# Editing a minibinder against FimB

The target is the type 1 fimbriae regulatory protein FimB from Cyanobacteriota.

Target sequence: MNLDAQEPKVEQKGSVLPFPGVRPRLAKAGTSPNKGHEATGRTREYLTPAEIDQLLTAAKRTARNGHRNHMIVLMGYRHGLRVSEIADLRWADVDFQQGTILIRRLKGSHDSTHYLEGDELRGLRRLERENADSPFIFCSSTGAPLASSAISAMIKRTGKGLFRFPIHAHMLRHSCGYYLANKGVDTRTIQAWLGHANIRHTAHYTAMSPTQFKGLWS

Starting binder sequence: MSEYELEDIFFDLLEDLVPIGEPPPNGINPYDPNDPNSAYYLFLHYDFKSPEEIKKFLDEWKKKYDEQ

Predicted complex (target, then binder):
């Protein structure tokens, strides 16, 4: 629920909460919107499944690296990945026989094993054939790992002109959470999928089997 | 540090304070870019230049959030 009926302009314009050393952003003529702040003041937290499909199609149509960019968006969305986690995906963590991937959460959260759907498995096999011999799933043409900033920039660029609002990479992760919530998946399962292992006193549950996620995307 | 890196750090830090996927207990969605009470709205309307500034902001924001 949005609480904008009671906007907190009660304190001060541009400094609703006093924050030492931080200045409000200035709106200037000719300045392009950044971080989702537009002249209309509207932006989005997440994308609908139909909007994700549009983004996937747009990424695939990129003149260079279209398949890689498509797979970045697809896996970032389905697995609720941060850009740093996308950048760190490794072939060693994929089990093609079982159709699984180990998701390493880089902030000391618990790793978890996720199922890969058939389209992801086929797409990963194609990437493997087309890529340089790199330990990283998503790499440059020379096999170097992609910088997180490059992935973020690619996602923003792919969404430019596609929607009436800007796209930010973190929207993929939020879109994943909202999709699962709308599907009726319980909050605990959503948090486990997204890697929030230490929030719910789930310490007795230190390694997660993918079976708890069976059917999540089917 | 680029805007993309600061935004990623912002979300990483905010998720440690208020995980996504939980109904907000006070009715304030911290991630709503259109709610002036949300952390993300304030991040978008203030010029943060370092991870340290973001962390200070989020710690202060979280205190007020918990008072709601």
């Amino acid at each position: 629920m949005n609480l904008d009926a009671q906007e907190p302009k009660v304190e001060q314009k541009g400094s609703v909460l006093p924050f030492p050393g931080v200045r409000p952003r200035l709106a200037k003529a000719g300045t392009s919107p950044n971080k989702g702040h537009e002249a209309t003041g509207r932006t989005r937290e997440y994308l609908t499944p139909a909007e994700i499909d549009q983004l996937l199609t747009a990424a695939k149509r990129t003149a260079r690296n279209g398949h890689r960019n498509h797979m970045i968006v697809l896996m970032g969305y389905r697995h609720g990945l941060r850009v740093s986690e996308i950048a760190d995906l490794r072939w060693a963590d994929v089990d093609f026989q079982q159709g699984t991937i180990l998701i390493r959460r880089l902030k000391g959260s618990h790793d978890s094993t996720h199922y890969l759907e058939g389209d992801e498995l086929r797409g990963l096999r194609r990437l493997e054939r087309e890529n340089a011999d790199s330990p990283f799933i998503f790499c440059s043409s020379t096999g170097a790992p992609l910088a997180s900033s490059a992935i973020s920039a690619m996602i923003k660029r792919t969404g430019k002109g596609l929607f009436r609002f800007p796209i930010h990479a973190h929207m993929l992760r939020h879109s994943c959470g909202y999709y699962l919530a709308n599907k009726g998946v319980d909050t605990r399962t959503i948090q486990a999928w997204l890697g929030h292992a230490n929030i719910r006193h789930t310490a007795h549950y230190t390694a997660m089997s993918p079976t708890q996620f069976k059917g999540l995307w089917s | 540090m680029s805007e993309y890196e600061l935004e990623d750090i912002f979300f990483d830090l905010l998720e440690d304070l208020v995980p996504i996927g939980e109904p907000p207990p006070n009715g304030i969605n911290p991630y709503d870019p259109n709610d002036p009470n949300s952390a993300y709205y304030l991040f978008l309307h203030y010029d943060f230049k370092s991870p340290e500034e973001i962390k200070k902001f989020l710690d202060e924001w979280k205190k007020k959030y918990d008072e709601q």

All structures here are computed models, and all binding outcomes are predictions drawn from them, not measurements.

## Trial 1: N34Q, L42F and E53L

The predicted affinity of the N34Q, L42F and E53L variant comes out about even with that of the parent, meaning the best design so far. In a binder loop, Gln34 keeps the hydrogen bond that asparagine makes to the backbone of target Thr43. In helix 2, Phe42 loses leucine's contact with target Leu17, while Leu53 in helix 3 settles against target Val22. The binder shifts, and gains may offset losses. The starting design remains the parent.

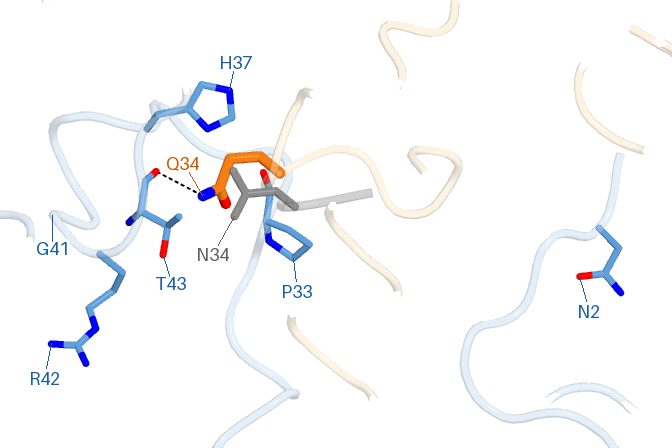
N34Q near target Arg42 and Thr43, with the old side chain gray, the new one orange and target residues blue. Each close-up shows one of several predicted models, with close polar atoms joined by dashes; only those that persist from model to model count as bonds in the text.

## Trial 2: E3H and Y31A

Grafting E3H and Y31A onto the parent greatly loosens its predicted grip. The binder's loop residue Tyr31 lies against target Glu45 and His174, whereas alanine reaches only Glu45. His3 in binder helix 1 merely grazes target Lys156, so the missing ring is the likelier cause. Neither edit is kept.

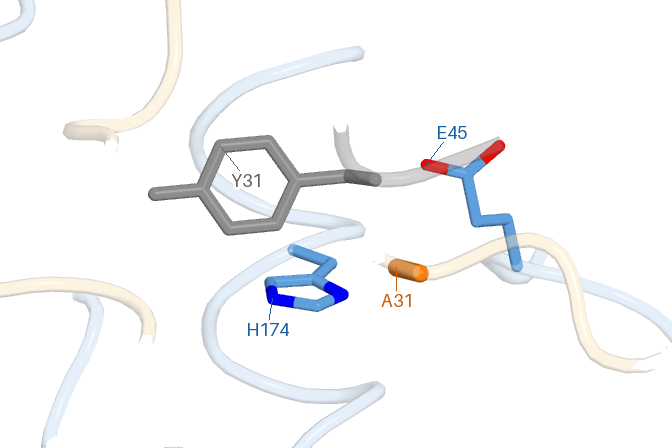
Y31A with target Glu45 and His174.

## Trial 3: F11L and I20V

If we introduce F11L and I20V, we see looser predicted binding. Leu11 in binder helix 1 preserves the contact with target His170. In the following loop, Ile20 touches target His174 and Leu194, but the shorter valine loses Leu194. That lost hydrophobic packing may explain the decline, and the parent stays.

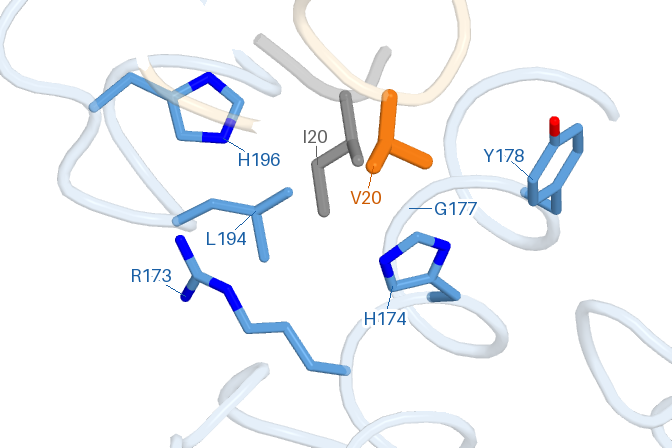
I20V amid target Arg173, His174 and Leu194.

## Trial 4: Y31L and L42V

The predicted effect of Y31L and L42V on binding is negative. Like alanine, binder Leu31 holds target Glu45 but loses His174, suggesting that an aliphatic side chain cannot stand in for the ring. Nearby, binder Asn29 loses its hydrogen bond to Glu45, while Val42 trades target Leu17 for Phe19. We drop both edits.

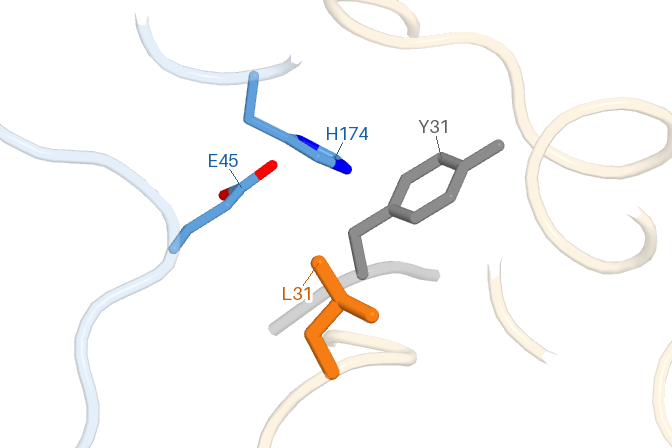
Y31L beside target Glu45 and His174.

## Trial 5: N34D and L42Y

Set against the parent, the N34D and L42Y variant comes out behind in predicted affinity. Binder Asp34 lacks the amide donor of asparagine and gives up the hydrogen bond to the backbone of target Thr43, bonding to His37 instead. Binder Tyr42 hydrogen-bonds to the backbone of target Leu17 and rests on Phe19. The whole binder also shifts, so blame is hard to assign. Neither edit carries forward.

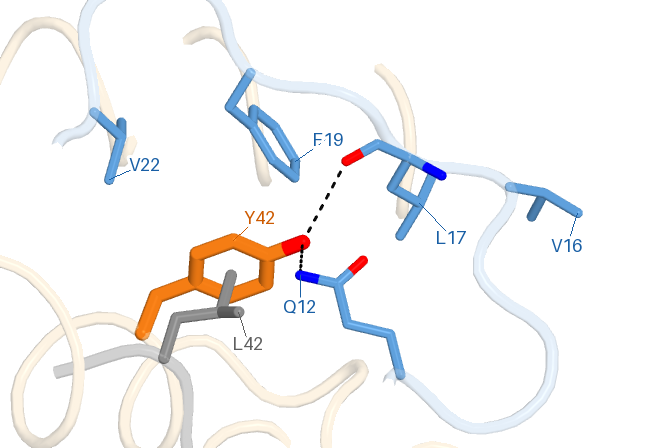
L42Y with target Val16, Leu17 and Phe19.

## Trial 6: G27A and Y31W

Adding G27A and Y31W to the parent weakens its modeled grip. Binder Trp31 still meets target Glu45 and His174, and loop position 27 has no lasting target contact either way. The contacts do not explain the loss, though the larger ring or the removal of a flexible glycine could strain the loop. The parent stands.

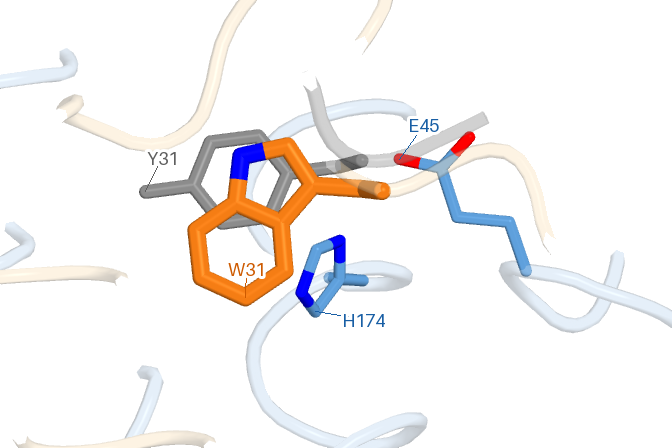
Y31W next to target Glu45 and His174.

## Trial 7: E7S, L13I and N26Q

With E7S, L13I and N26Q, we can expect looser binding. In binder helix 1, Glu7 only brushes target His168, as Leu13 does target Lys107, and their replacements lose even that. Binder loop position 26 stays out of steady contact. The binder moves, but these small contact changes offer no clear cause. All three edits are discarded.

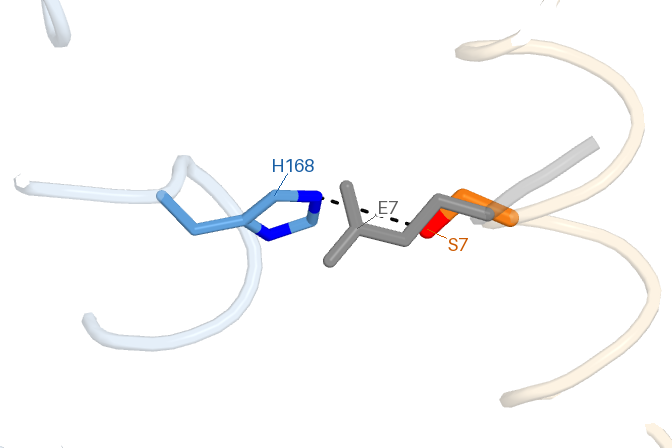
E7S near target His168.

## Trial 8: E22F and L42R

The computed effect of E22F and L42R on binding is roughly neutral. Binder loop position 22 exchanges a hydrogen bond to target Gln191 for packing against Gly177 and Tyr178, plus a backbone hydrogen bond to Thr187. Binder Arg42 loses the hydrophobic contact with target Leu17, and binder His45 and Tyr46 shed contacts too. These changes may cancel, and we keep the parent.

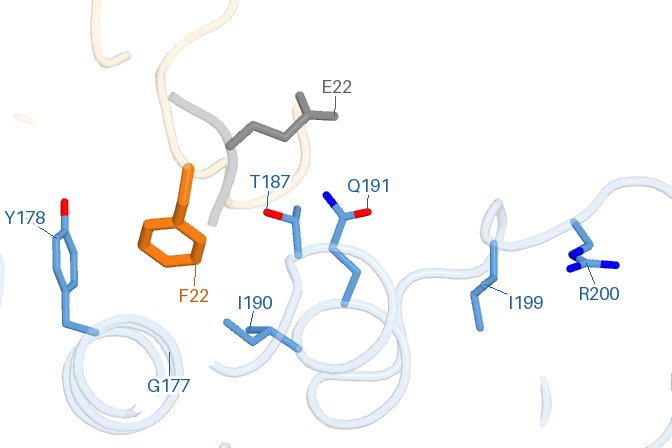
E22F among target Gly177, Tyr178, Thr187 and Gln191.

## Trial 9: F11L and D35A

The F11L and D35A variant comes out about level with the parent in predicted affinity. Binder Leu11 again covers target His170, and loop position 35 makes no steady contact before or after. Leucine thus seems tolerated at 11, which points toward I20V as the liability in trial 3. However, binder Ile20 also loses target Leu194 here, so that contact alone is an incomplete explanation. The parent is unchanged.

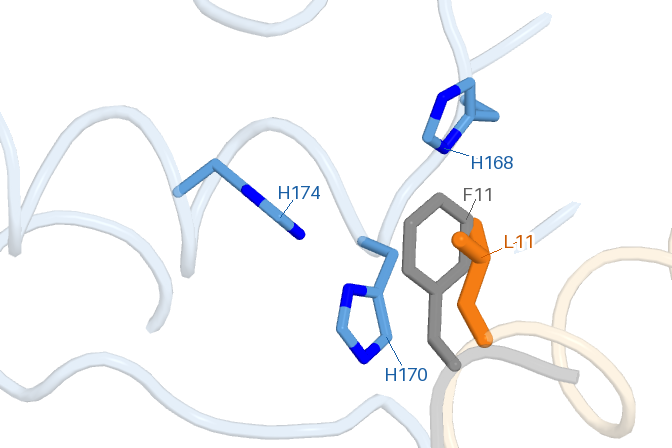
F11L with target His168, His170 and His174.

## Trial 10: E7I, E22Q and L42Y

Grafting E7I, E22Q and L42Y onto the parent improves its predicted grip. Binder Ile7 lays a hydrophobic side chain against target His168 and His170, where glutamate hardly engages. Binder Tyr42 again bonds to the backbone of target Leu17 and contacts Phe19, while Gln22 gives up the hydrogen bond to target Gln191.

Since L42Y also appears in the unfavorable trial 5, the packing at position 7 is a plausible contributor, though no edit is isolated. This variant becomes the parent.

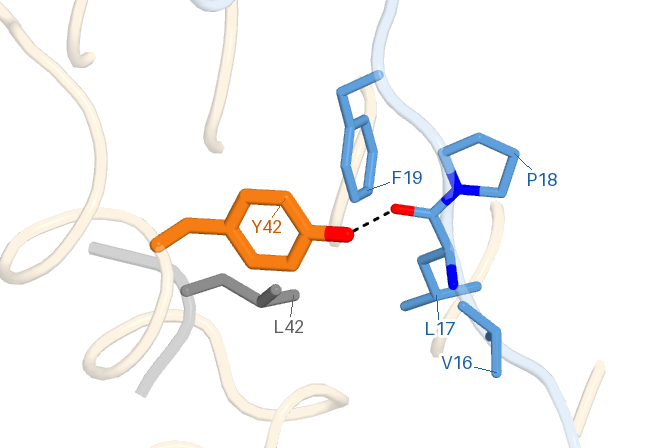
L42Y alongside target Val16, Leu17, Pro18 and Phe19.

## Trial 11: I7V and N29D

If we introduce I7V and N29D, predicted binding becomes much looser. The smaller binder Val7 keeps target His168 but loses His170. Binder Asp29 loses asparagine's hydrogen bond to target Glu45, as expected when a donor becomes a carboxylate, and binder Tyr31 also parts from Glu45. Either edit could be costly, and neither is kept.

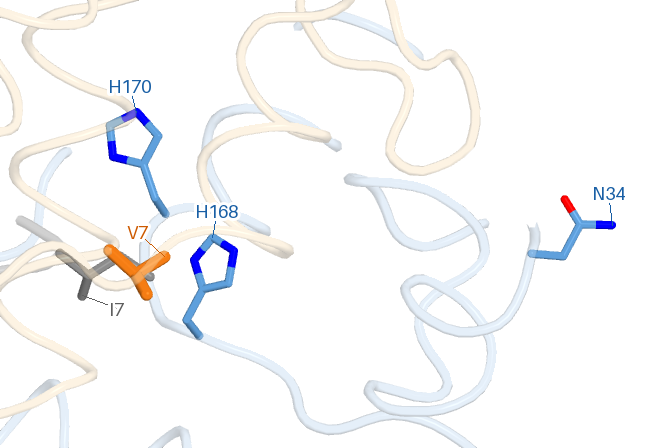
I7V beside target His168 and His170.

## Trial 12: Y4E and D12N

The predicted effect of Y4E and D12N on binding is positive. In binder helix 1, Tyr4 lies along target Ser149, Ser152, Ala153 and Lys156. Glutamate covers less of that helix but forms a salt bridge with Lys156. Binder Asn12 replaces a salt bridge to target Arg82 with a hydrogen bond and adds contact with Leu106. Elsewhere, binder Glu53 pairs with target Arg23. The new charge pairs may help, though we cannot separate the edits. Both enter the new parent.

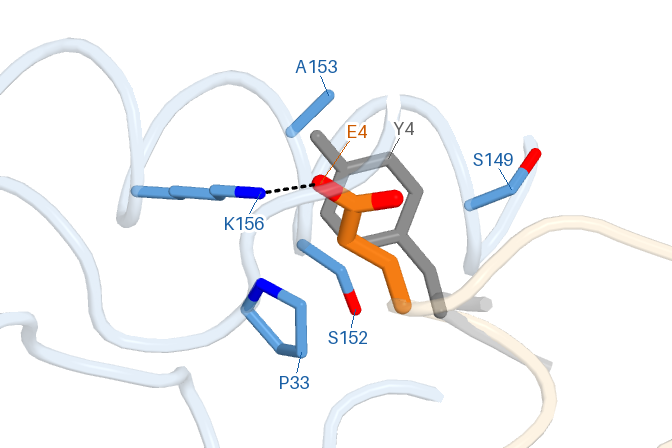
Y4E with target Ser149, Ser152, Ala153 and Lys156.

## Trial 13: H45Y and K64Y

The modeled affinity of the H45Y and K64Y variant falls behind the parent's. In binder helix 2, Tyr45 loses the backbone-to-backbone hydrogen bond with target Arg25. In helix 3, Tyr64 extends lysine's contact with target Phe19 to Val16 and Pro20 and bonds to the Leu17 backbone. Binder Tyr42 meanwhile loses Val16 and its own bond to Leu17, so Tyr64 may simply displace existing interactions. We retain the parent.

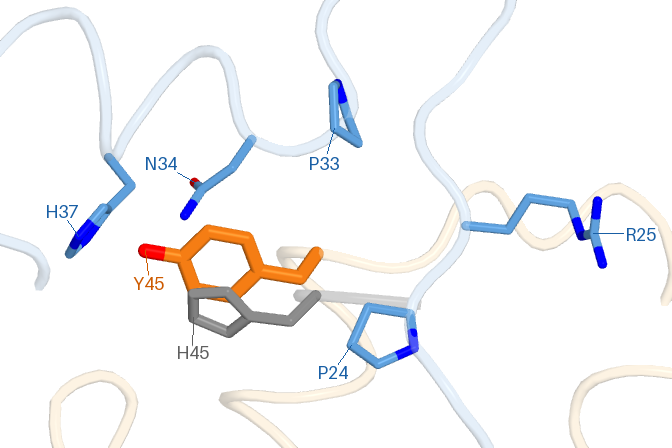
H45Y near target Pro24 and Arg25.

## Trial 14: I20R and Y31R

Placing I20R and Y31R in the parent sharply loosens its predicted grip. In the parent, Ile20 nestles among target Arg173, His174 and Leu194, and Tyr31 spans target Glu45 and His174. The variant cannot be placed reliably on the target, so its contacts are unknown. Long, positively charged side chains probably suit these packing sites poorly, especially beside Arg173. Both edits are dropped.

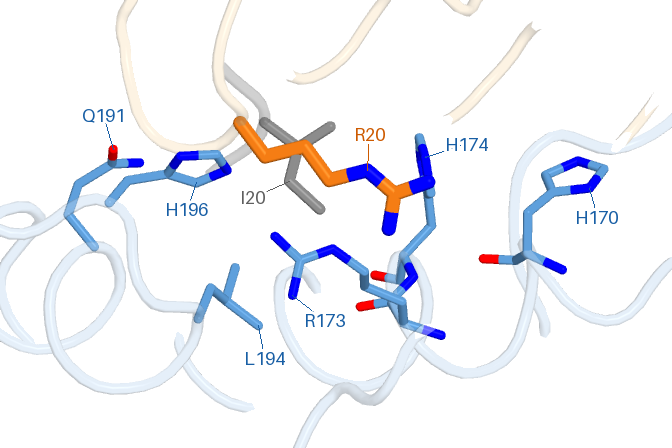
I20R, with the variant laid onto the parent's pose, near target Arg173, His174 and Leu194.

## Trial 15: Y46F and E53D

If we introduce Y46F and E53D, predicted binding holds about steady. The binder's loop residue Phe46 keeps tyrosine's contacts with target Val16, Val22, Arg23 and Pro24, suggesting that the hydroxyl is dispensable. The shorter binder Asp53 loses the salt bridge to target Arg23 with no evident net cost. The parent stays.

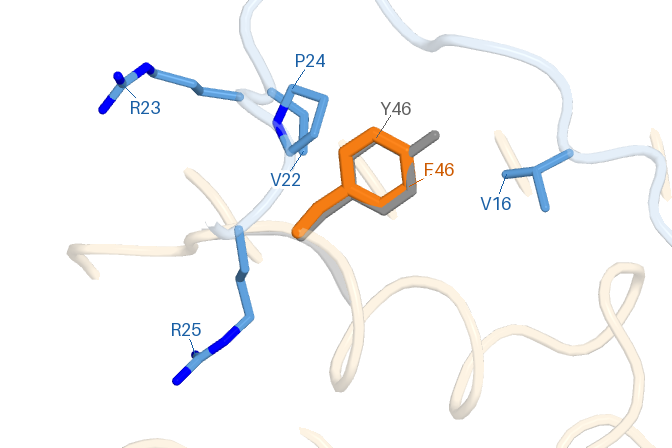
Y46F among target Val16, Val22, Arg23 and Pro24.

## Trial 16: N29H and L44D

The computed effect of N29H and L44D on binding is strongly negative. Binder His29 loses the hydrogen bond to target Glu45. In binder helix 2, Asp44 bonds to target Thr43, which leucine only skims, but binder Asn34 loses its bond to that residue's backbone and binder Pro33 leaves Glu45. Disruption of this binder loop likely outweighs the new bond. Neither edit is kept.

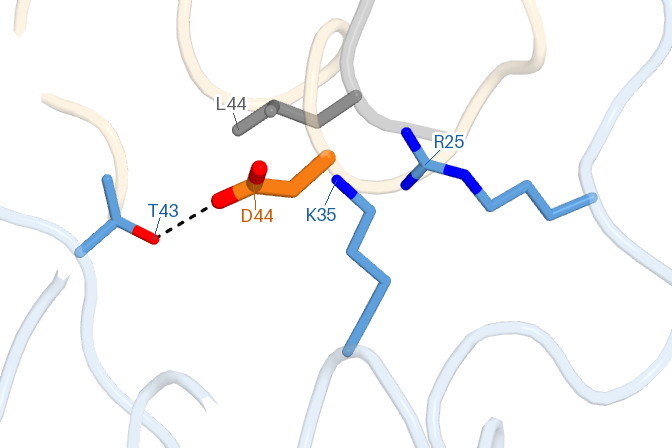
L44D with target Arg25, Lys35 and Thr43.

## Trial 17: N29D and F48R

Set against the parent, the N29D and F48R variant comes out far behind in predicted affinity. Binder Asp29 bonds to target Tyr178 but puts a negative charge beside target Glu45, asparagine's former partner. In another binder loop, Arg48 loses phenylalanine's hydrophobic contact with target Val22. Each replacement of Asn29 so far loses the Glu45 bond and fares badly, which implicates this position, although another edit always accompanies it. The parent stands.

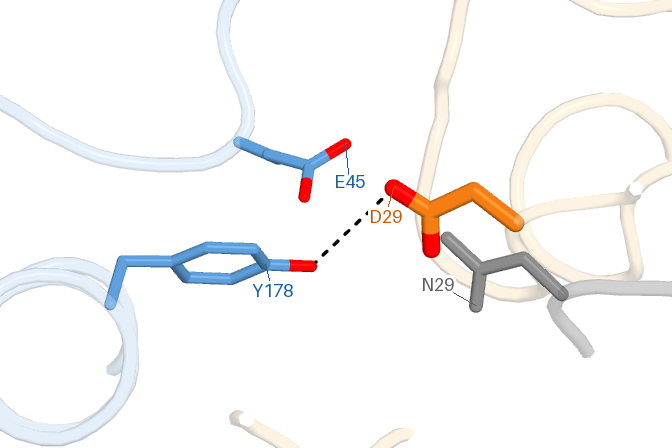
N29D beside target Glu45 and Tyr178.

## Trial 18: I7L and G21L

Grafting I7L and G21L onto the parent tightens its predicted grip. In this parent Ile7 touches only target His168, and leucine regains His170. In the binder loop, Leu21 trades glycine's backbone hydrogen bond to target Gln191 for packing against Gly177 and Tyr178, the patch that binder Phe22 reaches in trial 8. Binder Glu3 also gains a salt bridge with target Arg25. Added nonpolar coverage plausibly explains the improvement, and both edits carry forward.

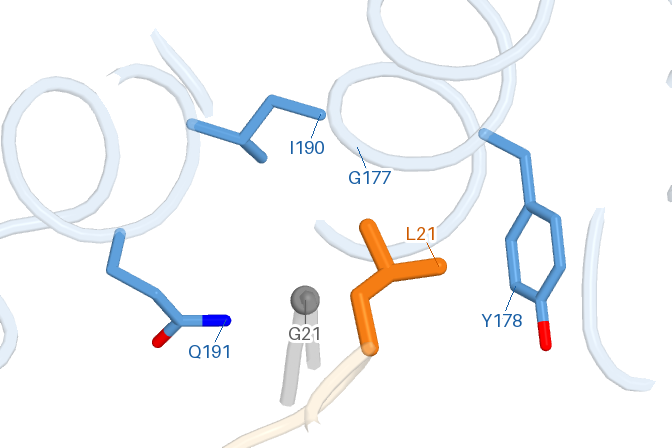
G21L with target Gly177, Tyr178, Ile190 and Gln191.

## What the predictions favor

The best design is the trial 18 variant, which is predicted to bind far better than the start. It carries Y4E, E7L, D12N, G21L, E22Q and L42Y.

Final sequence: MSEEELLDIFFNLLEDLVPILQPPPNGINPYDPNDPNSAYYYFLHYDFKSPEEIKKFLDEWKKKYDEQ

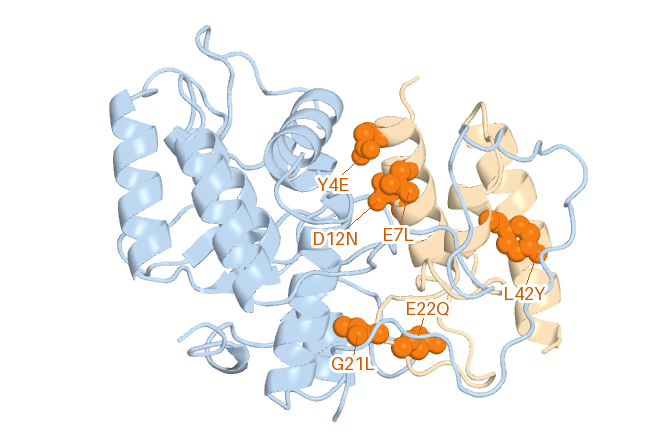
The final complex, with the target pale blue, the binder pale orange and side chains that differ from the start as orange spheres.

Along binder helix 1, the predictions favor hydrophobic side chains at 7 and 11 against target His168 and His170, with polar partners around them. Binder Glu4 pairs with target Lys156, Asn12 with target Arg82, and the unedited Glu15 with target Arg82 and Arg173.

In the long binder loop, they favor Ile20 and Leu21 over target His174, Leu194, Gly177 and Tyr178. They also favor a neutral amide at 29 to bond with target Glu45, and tyrosine at 31 to span Glu45 and His174.

The target loop from Val16 to Arg25 appears to suit aromatic side chains at binder positions 42, 46 and 48, supported by backbone hydrogen bonds from binder His45 and Asp47.

Because the edits come in groups, these preferences are inferences. The predictions argue most strongly against replacing binder Asn29 or Tyr31. They also discourage shrinking the side chains at 7 and 20, and putting charge in place of binder Ile20, Leu44 or Phe48.